Side-chain swaps in a minibinder against an Lcl C-terminal domain-containing protein

A surface that mixes charged groups, exposed backbone and nonpolar side chains poses a chemical problem: a binder must cover the greasy parts while compensating any polar group that it strips of water. Such a site was presented to a 65-residue minibinder by the target, an Lcl C-terminal domain-containing protein from Campylobacterota. All structures were predicted, and every binding outcome was computed from them rather than measured.

Target sequence: MKKKLLILATVVSLHAGEMAIDGYTGLTWQDNRDVVDNLVTYKKAYQYCQDLTLEGYSDWRVPTITELLTLVSYNKYKPAIIGGFNHVEDNFYWSSTPFKDDSTQNWGVDFRDGVSEPNGISYDRRVRCVRTTNPPKK

Starting binder: SEEIAASLAEIERLRAADPDAEPKSAEGRKETRDHNRLVFEEAIAQDVRTGQATPAGLLKFREGR

Computed backbone of the complex, before any changes:
Amino acid sequence: MKKKLLILATVVSLHAGEMAIDGYTGLTWQDNRDVVDNLVTYKKAYQYCQDLTLEGYSDWRVPTITELLTLVSYNKYKPAIIGGFNHVEDNFYWSSTPFKDDSTQNWGVDFRDGVSEPNGISYDRRVRCVRTTNPPKK
Amino acid sequence: SEEIAASLAEIERLRAADPDAEPKSAEGRKETRDHNRLVFEEAIAQDVRTGQATPAGLLKFREGR
């Protein structure tokens, strides 16, 4: 069961408009041109996801490093990302997870080879916003 | 942690030694996966300790993606 589910989860479950829905993780990912066209500091990435209204949703956020790592494919290279995304560049994407011992850095993933690494928050990098597909009721 | 620093240093060494060799050797794939596992597990442990609201308890590291 689990191994067969992982094989089936080598792509997102459904692509809907400008979203990629990953039923395996319960996460829905932004998948439009902004992902590849915008190179921003972390602060701007945070504001961008907070302000984003896409496909009728406005609860987008910058992914944590654990969430972003769920997109890494260890069978692909340039980019090392699971299938089903229409908008991908093979370079660094922000996470919201601070680097523990240096507040001037956040974790992210370089999708050239899928490596998670810290990056200086003042650099211009990409962001792929995420939301919880079925969020808890408030 | 020192394990994460060591694994990242090894990744950087492999990147410098062979930047465009055959797409993703078995050794390179293993090093990346092992490194990411360390990062993932450390981040999950931190989330649990601080009580951060994520579906982190449902996320597991996935070597087969």

In the starting model, the binder's first helix lay against target W107 and V115 and the acidic D110, D113 and E117. Its second helix crossed target T66, L69, Y74 and S116, and its tail reached target A9, D22 and I82. Each mutant was made from, and compared with, the best design so far, called the reference. Swaps always name binder residues.

The first mutant combined P23W and R62P and was predicted to improve binding. In the loop between the helices, binder W23 kept the proline's contact with target Y77, added contact with D113 and hydrogen-bonded to that residue's backbone. In the tail, P62 rested on target T70, whereas arginine had bonded to target Y24. Binder R29 also gained a hydrogen bond to the backbone of target Y74. The swaps could not be credited separately, and both were carried forward.

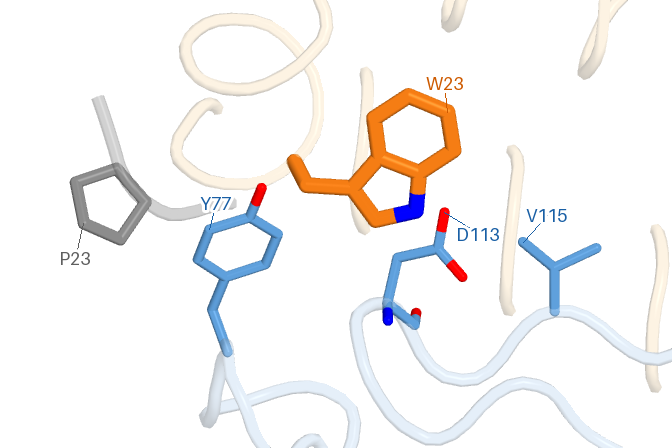
P23W near target Y77, D113 and V115 (blue), with the old binder laid onto the new pose, the old side chain gray and the new one orange. Here and below, any dashes link polar atoms that lie close in one sampled model; the text goes by what most predictions agree on, which may be fewer bonds.

W23A with I44A left predicted binding about the same, and the reference stood. Binder A23 still met target Y77 but lost D113, while A44, in the second helix, only grazed the target T66 that isoleucine had leaned on. This suggested that neither large side chain was essential.

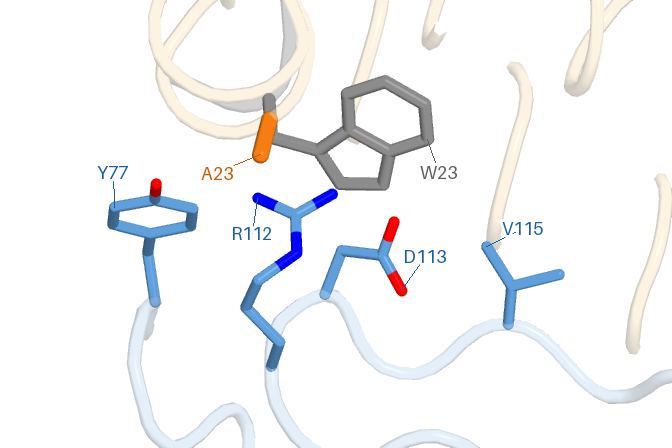
W23A with target Y77, R112, D113 and V115.

Q46E made no appreciable difference in silico and was not kept. The glutamine, in the second helix, had no steady partner, whereas glutamate formed a salt bridge with target K100. Surface ion pairs often return little more than the cost of displacing water, which may have applied here.

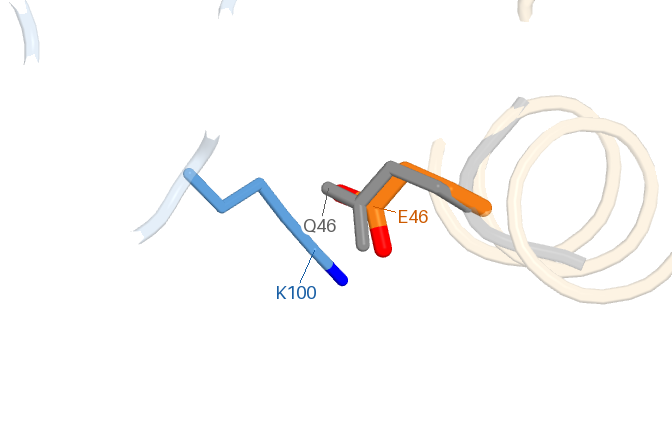
Q46E beside target K100.

The mutant carrying E12R and E31L outperformed the reference in silico and replaced it. Binder position 12, in the first helix, went from no steady contact to a salt bridge with target E117. Position 31, in the second helix, engaged the target in neither form. Both swaps removed negative charge, which plausibly suited a site with an acidic patch, but neither was tested alone.

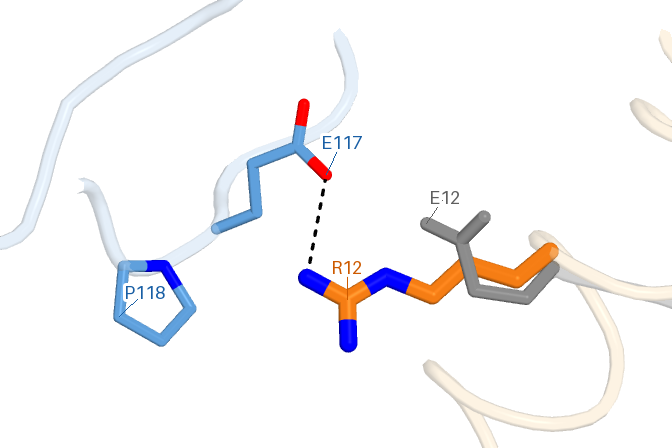
E12R with target E117 and P118.

Together, L8Y and R65G were predicted to impair binding and were dropped. Binder Y8 kept the leucine's contact with target E117, adding a hydrogen bond there and contact with V115. The binder's terminal arginine had paired with target D22, bonded to the backbone of A9 and T70, and lain against A9 and I82; glycine offered only backbone bonding to target N75. Binder R12 also lost its salt bridge, so either end of the chain could have been responsible.

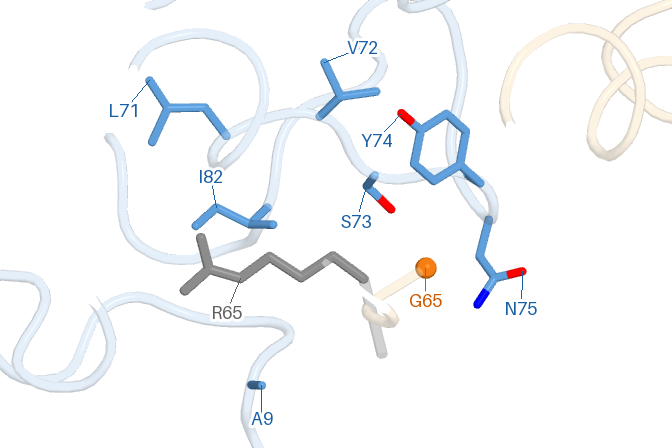
R65G among target A9, L71, V72, S73, Y74, N75 and I82.

N36L with R65I underperformed in silico by a wide margin and was discarded. From the second helix, binder N36 had hydrogen-bonded to target Y74 and S116 and to the backbone of G114 and S116. Leucine, similar in size but nonpolar, merely touched target V72. Binder I65 exchanged the arginine's polar network for contact with target Y74. Lost hydrogen bonding at both sites was a likely cause.

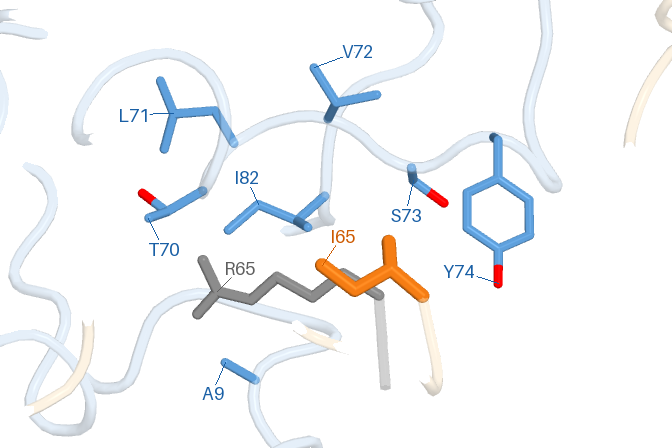
R65I among target A9, T70, L71, V72, S73, Y74 and I82.

Predicted binding was essentially unmoved by R29I, which was not adopted. Both side chains at this second-helix position only brushed target Y74, so there was apparently little interaction to lose or gain.

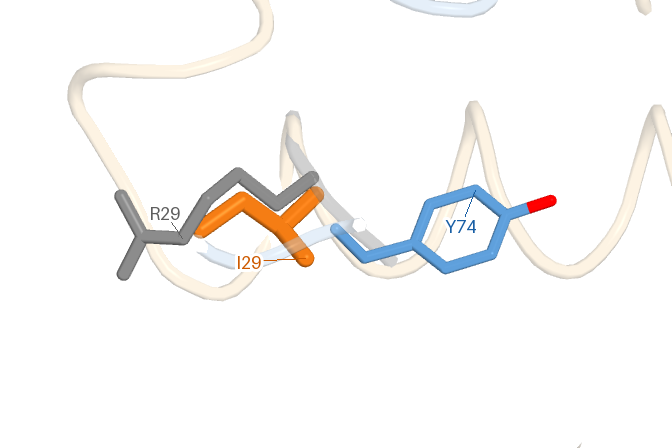
R29I next to target Y74.

Pairing P19Y with F40K was predicted to impair binding, and the reference was retained. In the binder's loop, P19 had made a backbone hydrogen bond to target R112; tyrosine lay against R112 and D113 and bonded to the latter. In the second helix, binder F40 had covered target T66 and L69, but lysine reached only T66. Placing a charge on this largely nonpolar patch may have been costly, although the swaps were not separated.

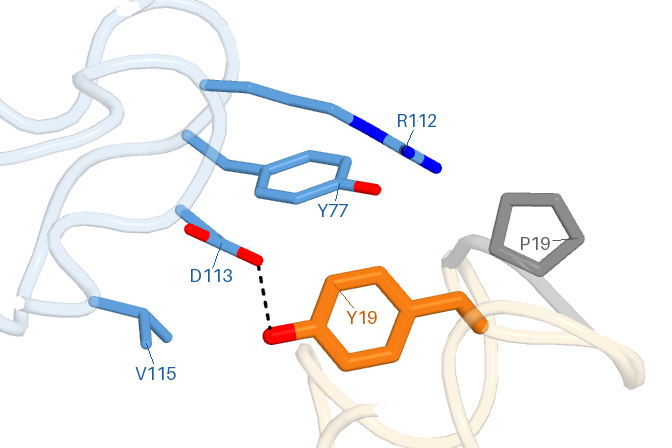
P19Y with target Y77, R112, D113 and V115.

N36V alone was predicted to impair binding severely and was rejected. Valine preserved contact with target L69 and Y74 but made none of the asparagine's hydrogen bonds, and binder T32 lost its hold on target Y74 and V115. Nonpolar contact apparently could not substitute for an amide, which can both donate and accept hydrogen bonds and so satisfy the polar groups it covers.

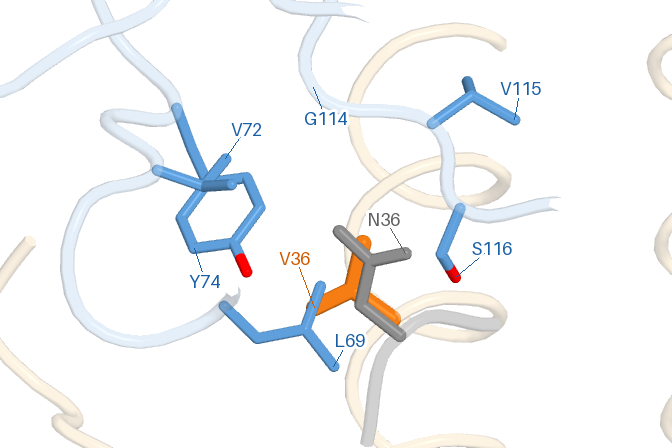
N36V among target L69, V72, Y74, G114, V115 and S116.

The R15K mutant performed on a par with the reference in silico, so arginine stayed. From the first helix, binder R15 had formed salt bridges with target D110, D113 and E117 and rested on V115. Lysine kept only the bridge to D113 and sat near the like-charged target R112. The thinner contacts did not explain this tolerance, though a positive charge near the acidic patch may have sufficed.

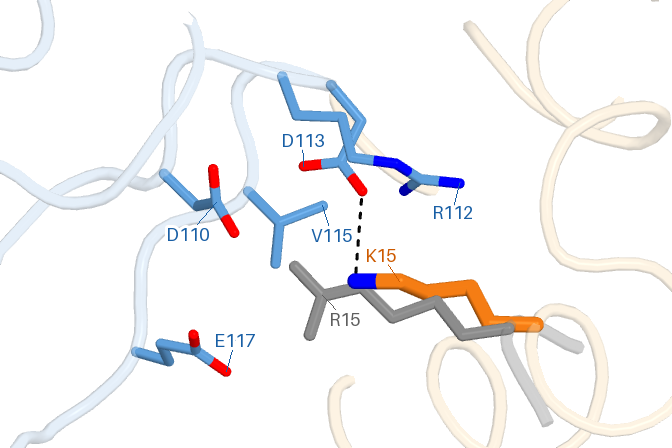
R15K with target D110, R112, D113, V115 and E117.

R13K with I44A had little effect on predicted binding and was set aside. Neither arginine nor lysine at binder position 13 held a steady target contact. Alanine at position 44 again drew back from target T66, as did binder L59, suggesting that these contacts were dispensable.

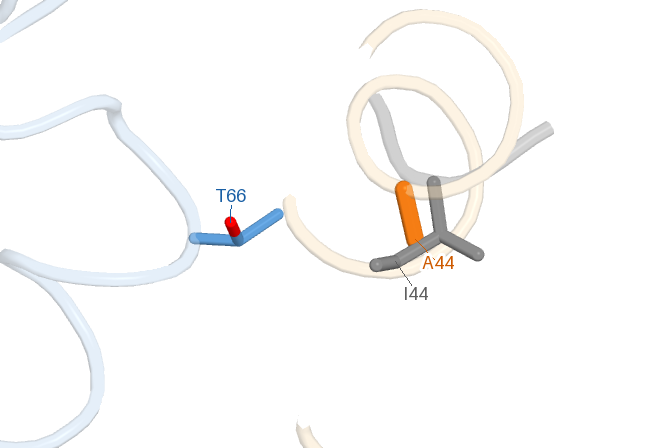
I44A beside target T66.

D47M was predicted to improve binding, and this mutant became the reference. The aspartate, in the second helix, had no steady partner, and methionine only skimmed target T66. So light a contact hardly explained the gain. Removal of a negative charge, or methionine's greater preference for helices, may have contributed.

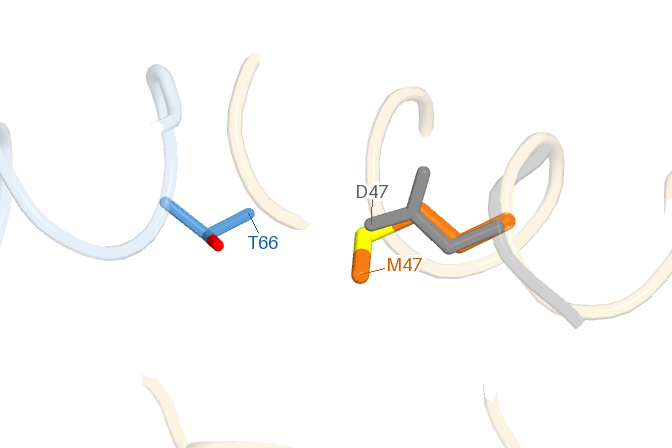
D47M beside target T66.

With E22L and I44A, the binder outperformed the reference in silico, and both swaps were kept. The loop glutamate had made no steady contact, whereas leucine lightly touched target D113 and V115. Binder A44 loosened contact with target T66, and binder R65 gained a backbone hydrogen bond to target S73. Because earlier mutants containing I44A had been neutral, removing an acid near target D113 was a plausible explanation, but E22L was never tested alone.

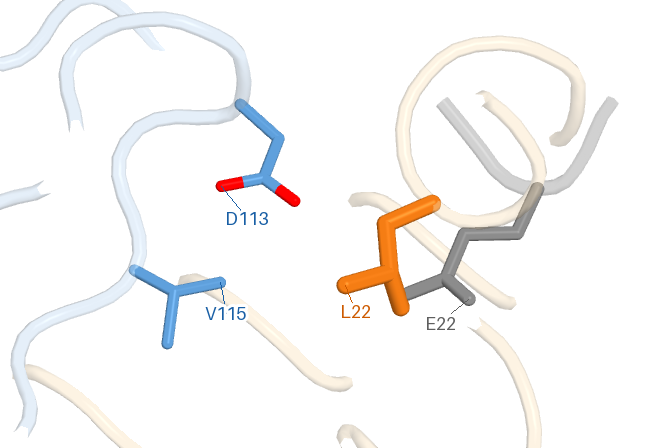
E22L near target D113 and V115.

The combination of K24R and F40L underperformed in silico and was not carried forward. Binder position 24 had no steady contact before or after. Binder L40 still met target T66 and L69, although binder F61 lost contact with target Y74. As with lysine at position 40, the result was consistent with a preference for the broad aromatic ring, without isolating it.

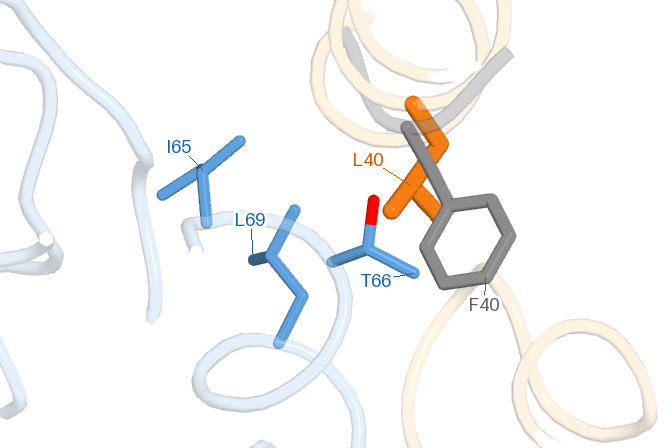
F40L with target I65, T66 and L69.

R15Y with R65I was predicted to impair binding, leaving the reference in place. Binder Y15 replaced the arginine's salt bridges with a hydrogen bond to target D113, and binder I65 held no steady contact where arginine had tied down the tail. Binder R12 also lost its bridge to target E117. Weaker charge pairing in either region could have accounted for the decline.

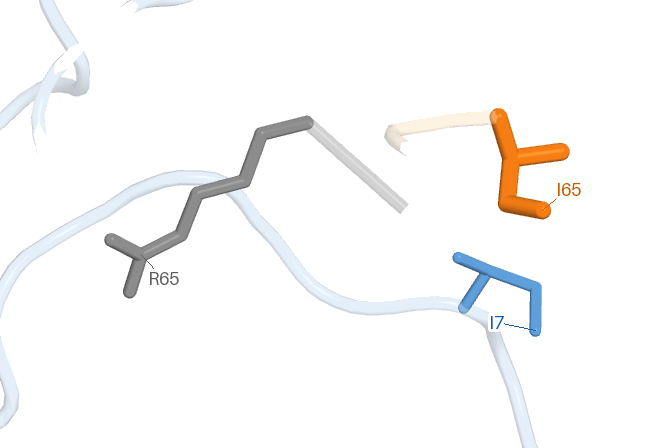
R65I with target I7, the old binder laid onto the new pose.

The N36W mutant underperformed the reference in silico and was dropped. Tryptophan lay against target L69 and V72 and bonded to the backbone of L69, but gave up the asparagine's hydrogen bonds to target Y74, G114 and S116. Binder T32, F61 and P62 also lost contacts, suggesting that the bulky ring disturbed the surrounding fit.

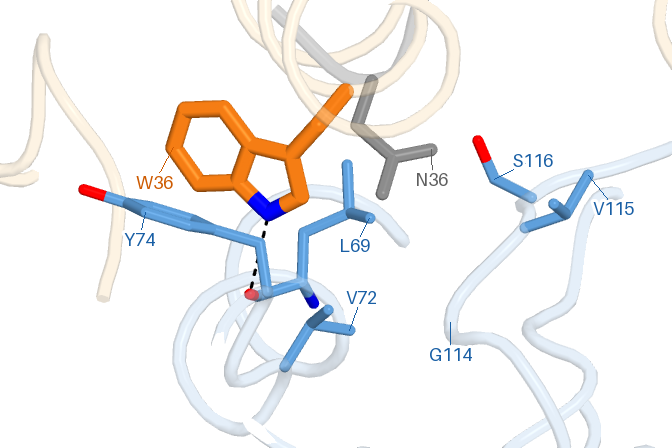
N36W among target L69, V72, Y74, G114, V115 and S116.

The best design of the series carried E12R, E22L, P23W, E31L, I44A, D47M and R62P. It far outperformed the starting binder in silico, and its interface was predicted with confidence.

Final binder: SEEIAASLAEIRRLRAADPDALWKSAEGRKLTRDHNRLVFEEAAAQMVRTGQATPAGLLKFPEGR

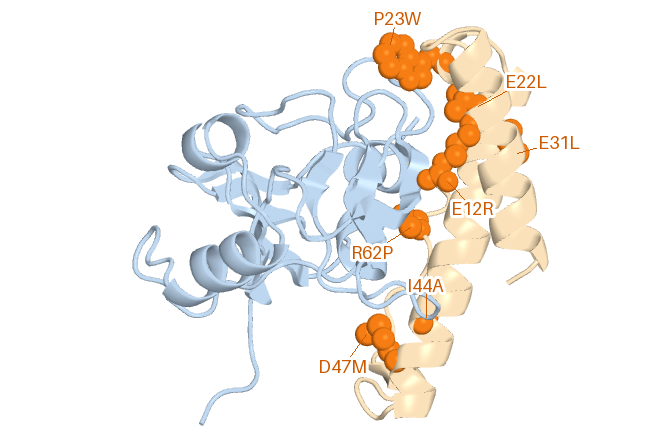
The whole final complex, with the target pale blue, the binder pale orange and side chains that differ from the start as orange spheres.

Overall, the predictions most clearly favored asparagine at binder position 36, a small amide able to bond with target Y74, G114 and S116. On the evidence of paired swaps, they also favored phenylalanine at binder position 40, over target T66 and L69, and arginine at binder position 65, reaching target D22 and nearby backbone. Facing target D110, D113 and E117, the preferred designs carried positive charge, with arginine at binder position 12 and either arginine or lysine tolerated at 15. They also had nonpolar residues in place of acids at binder positions 22, 31 and 47, while positions 13, 23, 29, 44 and 46 accepted the alternatives tried. The models argued against hydrophobic replacements for binder N36 and, less directly, against lysine or leucine at position 40 or loss of the terminal arginine, even when new contacts appeared elsewhere.